Shaping a minibinder against SecA

A serine on a beta strand is the landmark of this site: the starting binder hydrogen-bonds to it backbone to backbone and gathers side chains around it. The target is a sequence annotated as preprotein translocase subunit SecA from Lysinibacillus endophyticus, possibly just one domain of it. All structures and changes in binding here are predicted, not measured.

Target: MYAVHFYEKNNLILSQLLNEVPLEGAAIKIKGRKGTVLSVTDVDGYRYHIAVELEVKKKQAPVLSALDKKKRR

Starting binder, 89 residues: SDNFEFDEKQIDKIKSVKNLRIVVTALMDVVALHGKVPARFRRELRRLRRKVKRLAKSGSKRAFRRIKRQIKRTGRRLQRVIRRIKRNQ

Structure prediction before any mutation:
């Protein structure tokens, strides 16, 4: 079991406890965003820092651009 | 944003004292990397790490279950606190 820390552009975006460490080039999904592992850094055999490239935020706002609070009037 | 995900089901599968120590060490790393986490978490995790070291010597199944529950509770609280910190930023 490993402590795995994911970074997007040097920003820590997620920490997890995982039984397997993601490999460089692997496809991943973090909080609904698809991406690729750019690099894997082994800190001490138990801690890993994973640099990722994630797709630009998609239109997945459930509240659409027409922000209709349907008023019951 | 900084988040921590804690899966208790993975902790439930742990049957070795070595893996309990690894989890405690990983939680301490999470505390160190996620800013603004209250200092009590580091103190609690240090206490749990000492309990796991003593458990390695005793081999008590009852103590193993109790310490595992304490680790799970601390991980849940840590996840909740980190989520709250991120929401307030």
């Amino acid at each position: 079991m490993y402590a795995v820390h994911f970074y997007e552009k040097n920003n820590l975006i997620l920490s997890q406890l995982l039984n397997e460490v993601p490999l460089e080039g692997a496809a991943i999904k973090i909080k609904g965003r698809k991406g690729t592992v750019l690099s894997v850094t082994d800190v001490d055999g138990y801690r890993y820092h994973i640099a990722v490239e994630l797709e630009v935020k998609k239109k997945q706002a459930p509240v659409l651009s027409a922000l209709d609070k349907k008023k019951r009037r | 944003s900084d988040n921590f995900e804690f899966d208790e089901k993975q902790i439930d599968k742990i049957k070795s004292v070595k893996n309990l120590r690894i989890v405690v060490t990983a939680l301490m790393d999470v505390v160190a990397l996620h800013g603004k986490v209250p200092a009590r978490f580091r103190r609690e995790l240090r206490r749990l790490r000492r309990k796991v070291k003593r458990l390695a010597k005793s081999g008590s199944k009852r103590a193993f279950r109790r310490i595992k529950r304490q680790i799970k509770r601390t991980g849940r609280r840590l996840q909740r606190v980190i989520r709250r910190i991120k929401r307030n930023q």

That serine is the target's S15. The binder's N-terminal loop runs alongside it, while the binder's second helix lies across the target's M1, A3, H5, Y46 and R47. Each variant is built on the baseline, the best design so far, and compared with it.

1. Does I22M+V30A make the binder stickier? Result: no, it is predicted to be far less sticky. In the baseline's second helix, I22 rests on the target's M1 and Y46, and V30 grazes its H5 and S15. The variant has no reliable docked structure. A floppier side chain at 22 or a smaller one at 30 could be responsible.

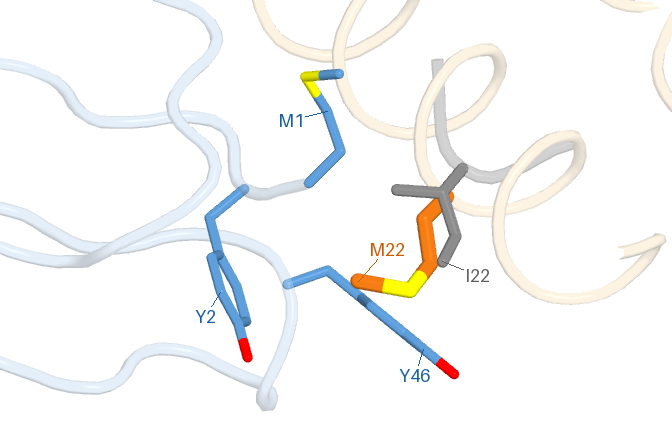
I22M near the target's M1, Y2 and Y46, with the old side chain gray, the new one orange and target residues blue. Here and below, any dashes link polar atoms that lie close in one sampled model; only those that persist from model to model count as bonds in the text.

2. What does N3P+K18R do to complex formation? Result: the prediction favors it, and both swaps enter the baseline. P3 gives up the asparagine's contact with the target's K31 but keeps the backbone hydrogen bond to its S15. R18 brushes the target's Y46, where lysine had no steady partner, and binder V23 gains the target's M1. Proline may stiffen the loop usefully, though the credit cannot be divided.

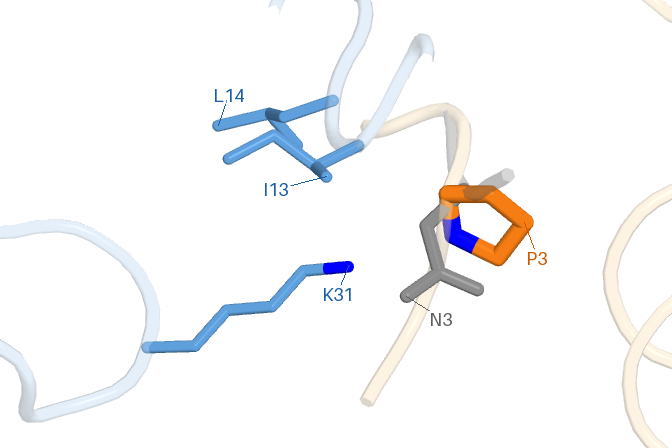
N3P beside the target's I13, L14 and K31.

3. Were the binder to carry R21F+D29E, how would it fare? Result: likely far worse than the baseline. F21 loses a faint contact with the target's Y46. E29 keeps the aspartate's hydrogen bond to the target's H5 and salt bridge to R47, and also reaches H49. However, binder P3 loses its backbone bond to the target's S15, and Q10 its bond to the target's N19. The longer acid may nudge the binder out of place, but neither swap is tested alone.

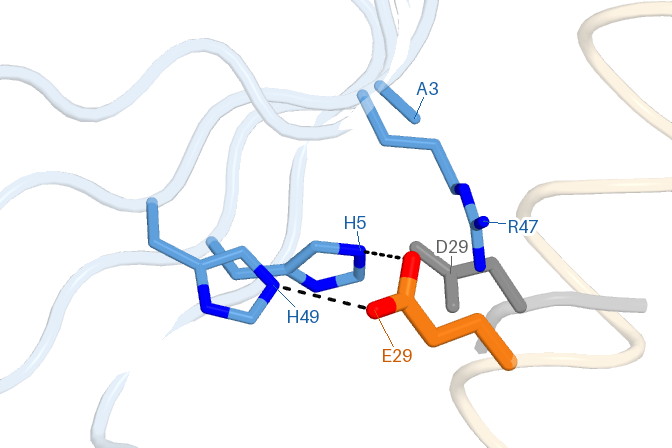
D29E among the target's A3, H5, R47 and H49.

4. Would the F4Y variant outcompete the baseline? Result: no, plausibly it would lose. F4, in the binder's loop, sits against the target's S15, which tyrosine only skims. Binder H34 also loses its hydrogen bond to that serine, and A26 leaves the target's A3. New contacts with the target's L12 and L17 apparently do not pay for accommodating the hydroxyl.

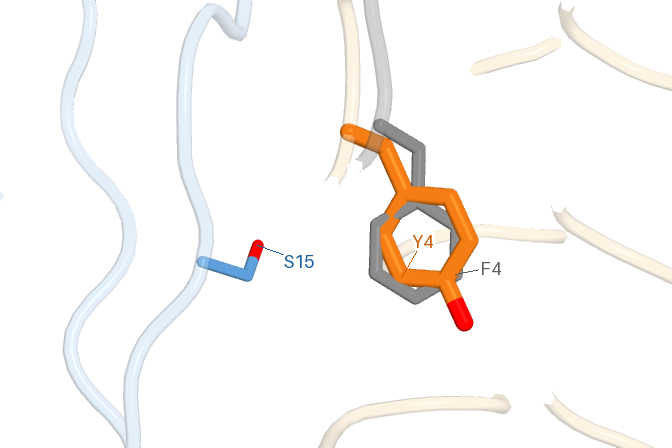
F4Y by the target's S15, with the old binder overlaid on the new pose.

5. Is V30T beneficial for engaging the target? Result: no, it is predicted to be very detrimental. Valine only lightly meets the target's H5 and S15, yet its polar look-alike leaves no dependable pose. With V30A also appearing in an unplaceable variant, this helix position seems to need valine's nonpolar bulk.

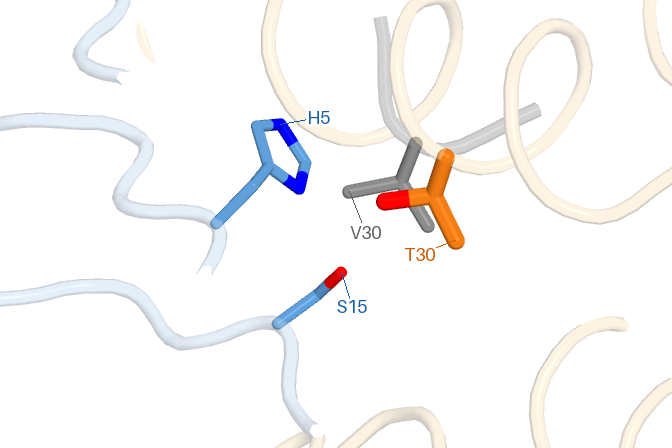
V30T near the target's H5 and S15.

6. Does E5T make the binder stickier? Result: no, the prediction is much less sticky. The loop's glutamate lies against the target's L14 and hydrogen-bonds to its Q16. Threonine does neither, perhaps for lack of reach, and keeps only the backbone bond to S15. Binder Q10 and H34 lose hydrogen bonds to the target too.

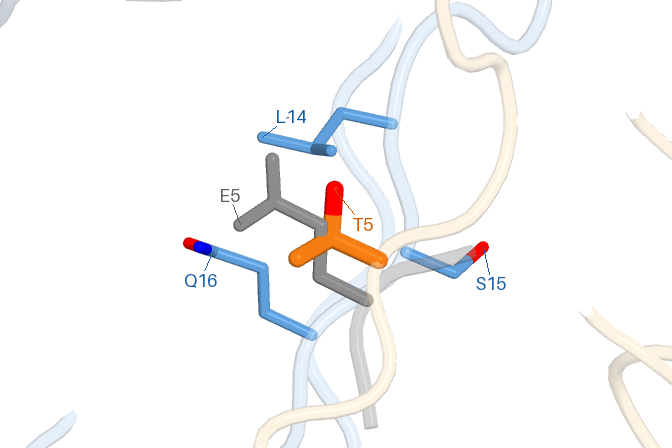
E5T alongside the target's L14, S15 and Q16.

7. How does S1Q+E5K affect complex formation? Result: it is predicted to be disfavored. Q1 makes looser contact with the target's K31 than serine does. K5 retains the backbone bond to the target's S15 but, like threonine, drops L14 and Q16. Length alone seems insufficient at position 5, although S1Q may share the blame.

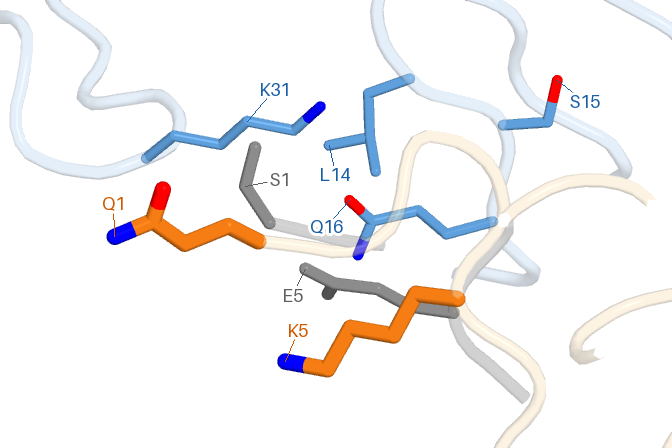
E5K and S1Q with the target's L14, S15, Q16 and K31.

8. How would a binder carrying F4H+R21V fare? Result: likely far worse than the baseline. H4 trades phenylalanine's seat on the target's S15 for glancing contacts with L14, S15 and K31, and V21 does not reach the target's Y46. The binder shifts, and its E5 comes away from the target's L14 and Q16. This fits a dislike of polar groups at position 4, with R21V a possible contributor.

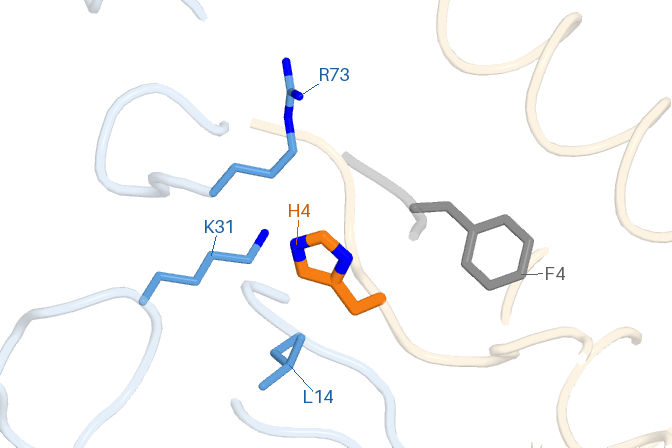
F4H with the target's L14, K31 and R73, the old binder overlaid on the new pose.

9. Would P3R outcompete the baseline? Result: no, plausibly it would lose by a wide margin. The backbone bond to the target's S15 survives, and the contacts do not explain the drop. Losing proline's rigidity is one possible cause.

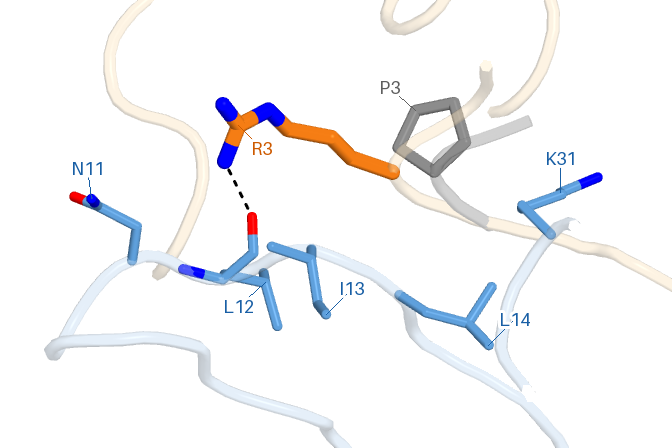
P3R near the target's N11, L12, I13, L14 and K31.

10. Is A26F beneficial for engagement? Result: yes, in the model it is, and it joins the baseline. Alanine, on the second helix, reaches only the target's A3. The phenyl ring spreads over A3, H5, S15, Q16 and L17, presumably filling space that alanine leaves empty. Binder Q10 exchanges its bond to the target's N19 for one to the L17 backbone, while F4 and F6 loosen their hold.

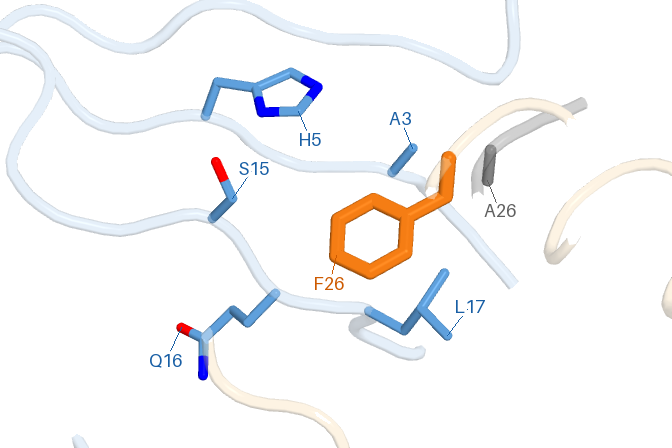
A26F against the target's A3, H5, S15, Q16 and L17.

11. Does F4K make the binder stickier? Result: no, it is expected to be far less sticky. F4 now only grazes the target's S15, and lysine just brushes Q16. Yet binder P3 and E5 lose their backbone bonds to S15, and D2 its bond to the target's K31. The ring probably matters by holding the loop in shape.

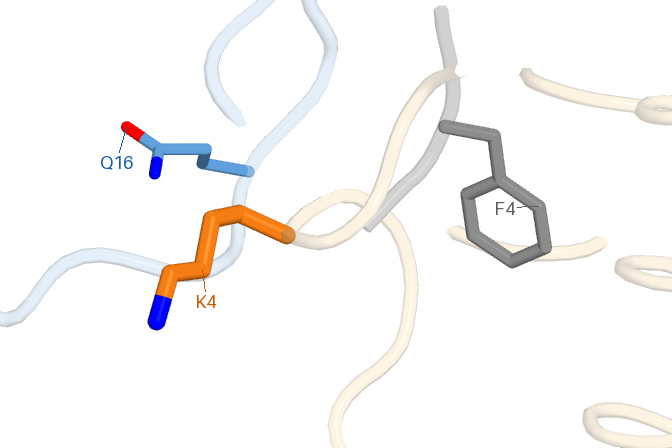
F4K near the target's Q16, with the old binder overlaid on the new pose.

12. What does V81F do to complex formation? Result: it is predicted to leave it about the same, so V81 stays. Neither side chain steadily contacts the target from this spot in the fourth helix. Binder H34 loses its hydrogen bond to the target's S15 at no evident cost.

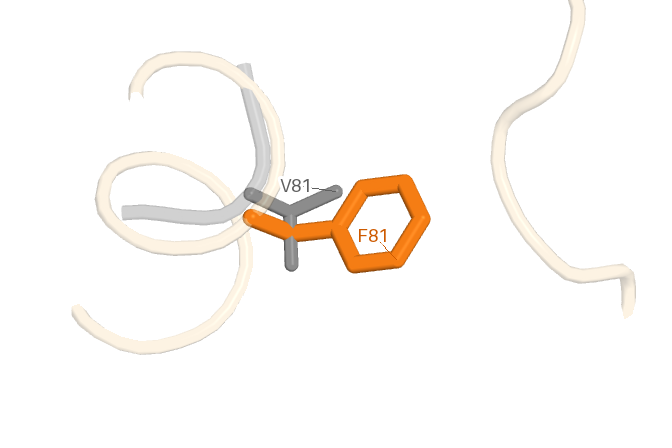
V81F, with no target residue close enough to draw.

13. Were the binder to carry H34I, how would it fare? Result: likely better, making this the new baseline. Histidine leans on the target's L12 and hydrogen-bonds to S15, whereas isoleucine merely skims L12. The gains come in the binder's loop, where P3 settles onto the target's L12 and I13, and E5 onto its Q16. A compact nonpolar residue on the helix may let the loop close in.

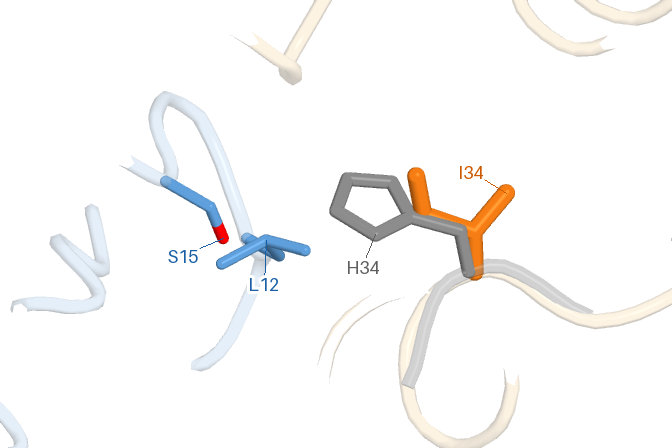
H34I beside the target's L12 and S15.

14. Would P3W outcompete the baseline? Result: no, plausibly it would lose heavily. Tryptophan keeps proline's contact with the target's I13 and backbone bond to S15, but loses L12. Binder D2 lets go of the target's K31, which forms a salt bridge with E5 instead. The large ring appears to rearrange a loop that proline keeps snug.

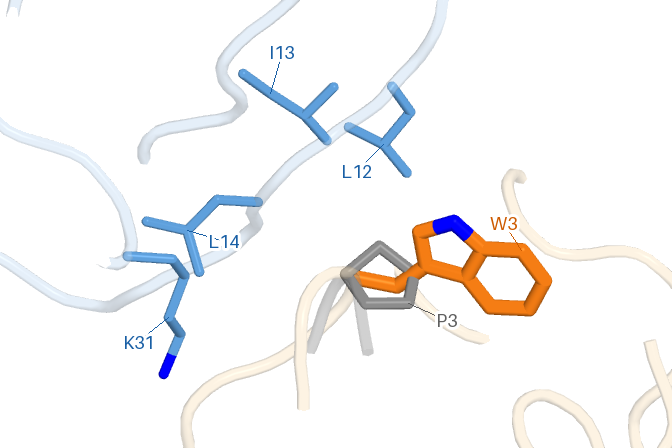
P3W with the target's L12, I13, L14 and K31.

15. Is P3L beneficial for engagement? Result: no, it is computed to be detrimental. Leucine matches proline's contacts with the target's L12, I13 and S15, while binder E5 shifts its packing from the target's Q16 to L14. Since similar contacts are not enough, proline's constrained backbone is the likelier asset.

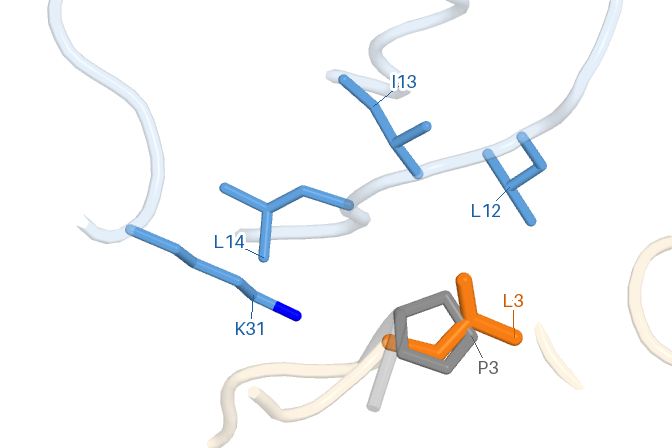
P3L with the target's L12, I13, L14 and K31.

16. Does I14V make the binder stickier? Result: no, it is predicted to be about equally sticky, and I14 stays. Either branched side chain rests on the target's M1 from this loop position, so the extra carbon seems dispensable. At the target's Y46, binder R18 gains contact as T25 loses it.

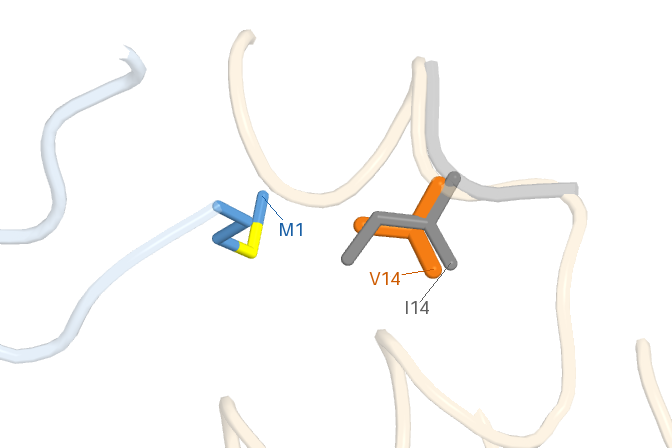
I14V next to the target's M1.

17. How does F4K+I34F affect complex formation? Result: it is predicted to be strongly disfavored. F34 sits more fully on the target's L12 than isoleucine does, and K4 drifts from the target's S15 to brush L14 and Q16. Binder P3 loses the target's L12 and I13, and D2 loses K31. F4K alone is already costly, so all we learn of I34F is that it offers no rescue.

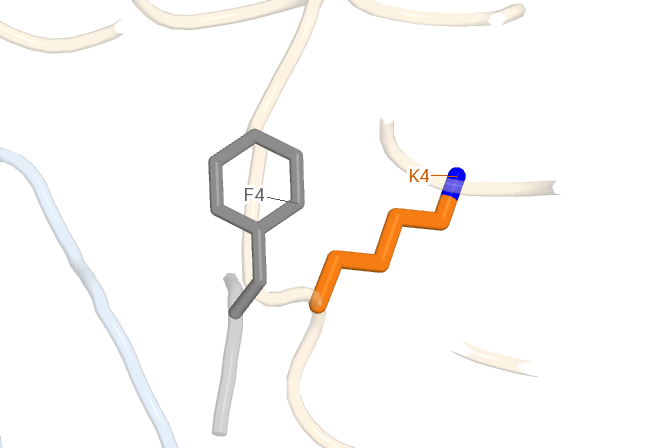
F4K, with the old binder overlaid on the new pose and no target residue close enough to draw.

18. How would a binder carrying Q10I+F26Y fare? Result: likely worse than the baseline. Y26 covers the same patch as phenylalanine and adds hydrogen bonds to the target's S15 and Q16 backbone. I10, in the first helix, loses glutamine's bond to the target's L17 backbone and only grazes M1 and L17. That loss, or the cost of burying a hydroxyl, may outweigh the new bonds.

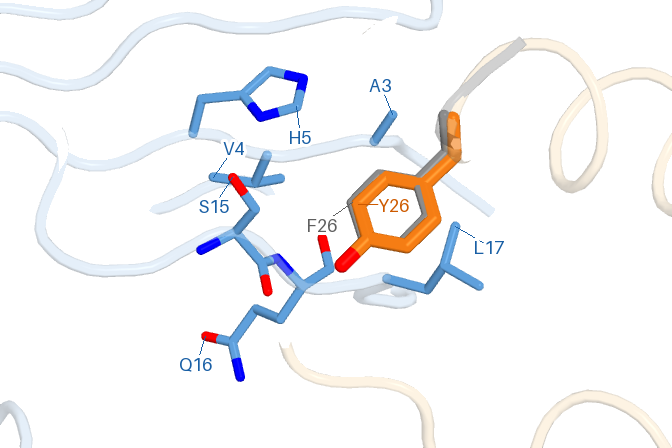
F26Y against the target's A3, V4, H5, S15, Q16 and L17.

The best design overall is variant 13, carrying N3P+K18R+A26F+H34I. It has a confidently modelled interface and is predicted to bind far better than the starting design.

Final binder: SDPFEFDEKQIDKIKSVRNLRIVVTFLMDVVALIGKVPARFRRELRRLRRKVKRLAKSGSKRAFRRIKRQIKRTGRRLQRVIRRIKRNQ

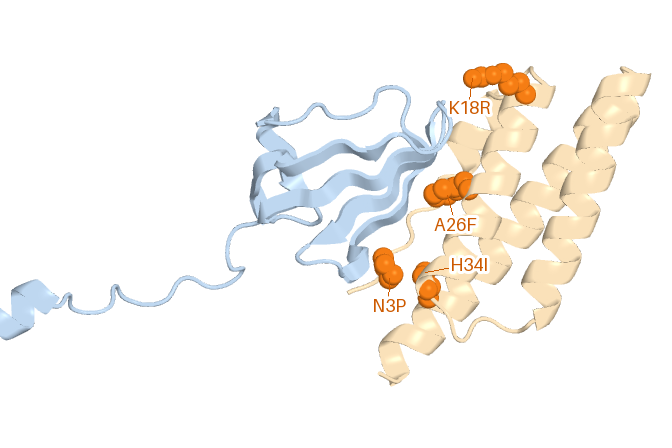
The final complex, target pale blue and binder pale orange, with side chains that differ from the start as orange spheres.

So what does this target want? The predictions favor a well-shaped loop whose positions 3 and 5 pair backbone to backbone with the target's S15. That means proline at 3 against the target's L12 and I13, phenylalanine at 4, apparently as a support, and glutamate at 5 reaching the target's Q16.

On the binder's helices, they favor phenylalanine at 26 to cover the target's A3, H5 and S15 to L17, valine at 30, and isoleucine over histidine at 34. The best design also keeps Q10 bonded to the target's L17 backbone, I22 on its M1 and Y46, and D29 paired with its H5 and R47, though these are only ever changed in combination. Position 14 accepts isoleucine or valine.

The predictions argue against replacing P3, shortening or reversing the charge of E5, and putting polar groups at 4 or 30. They also caution against judging a swap by its own contacts, since a residue that hardly meets the target may be keeping its neighbors in place.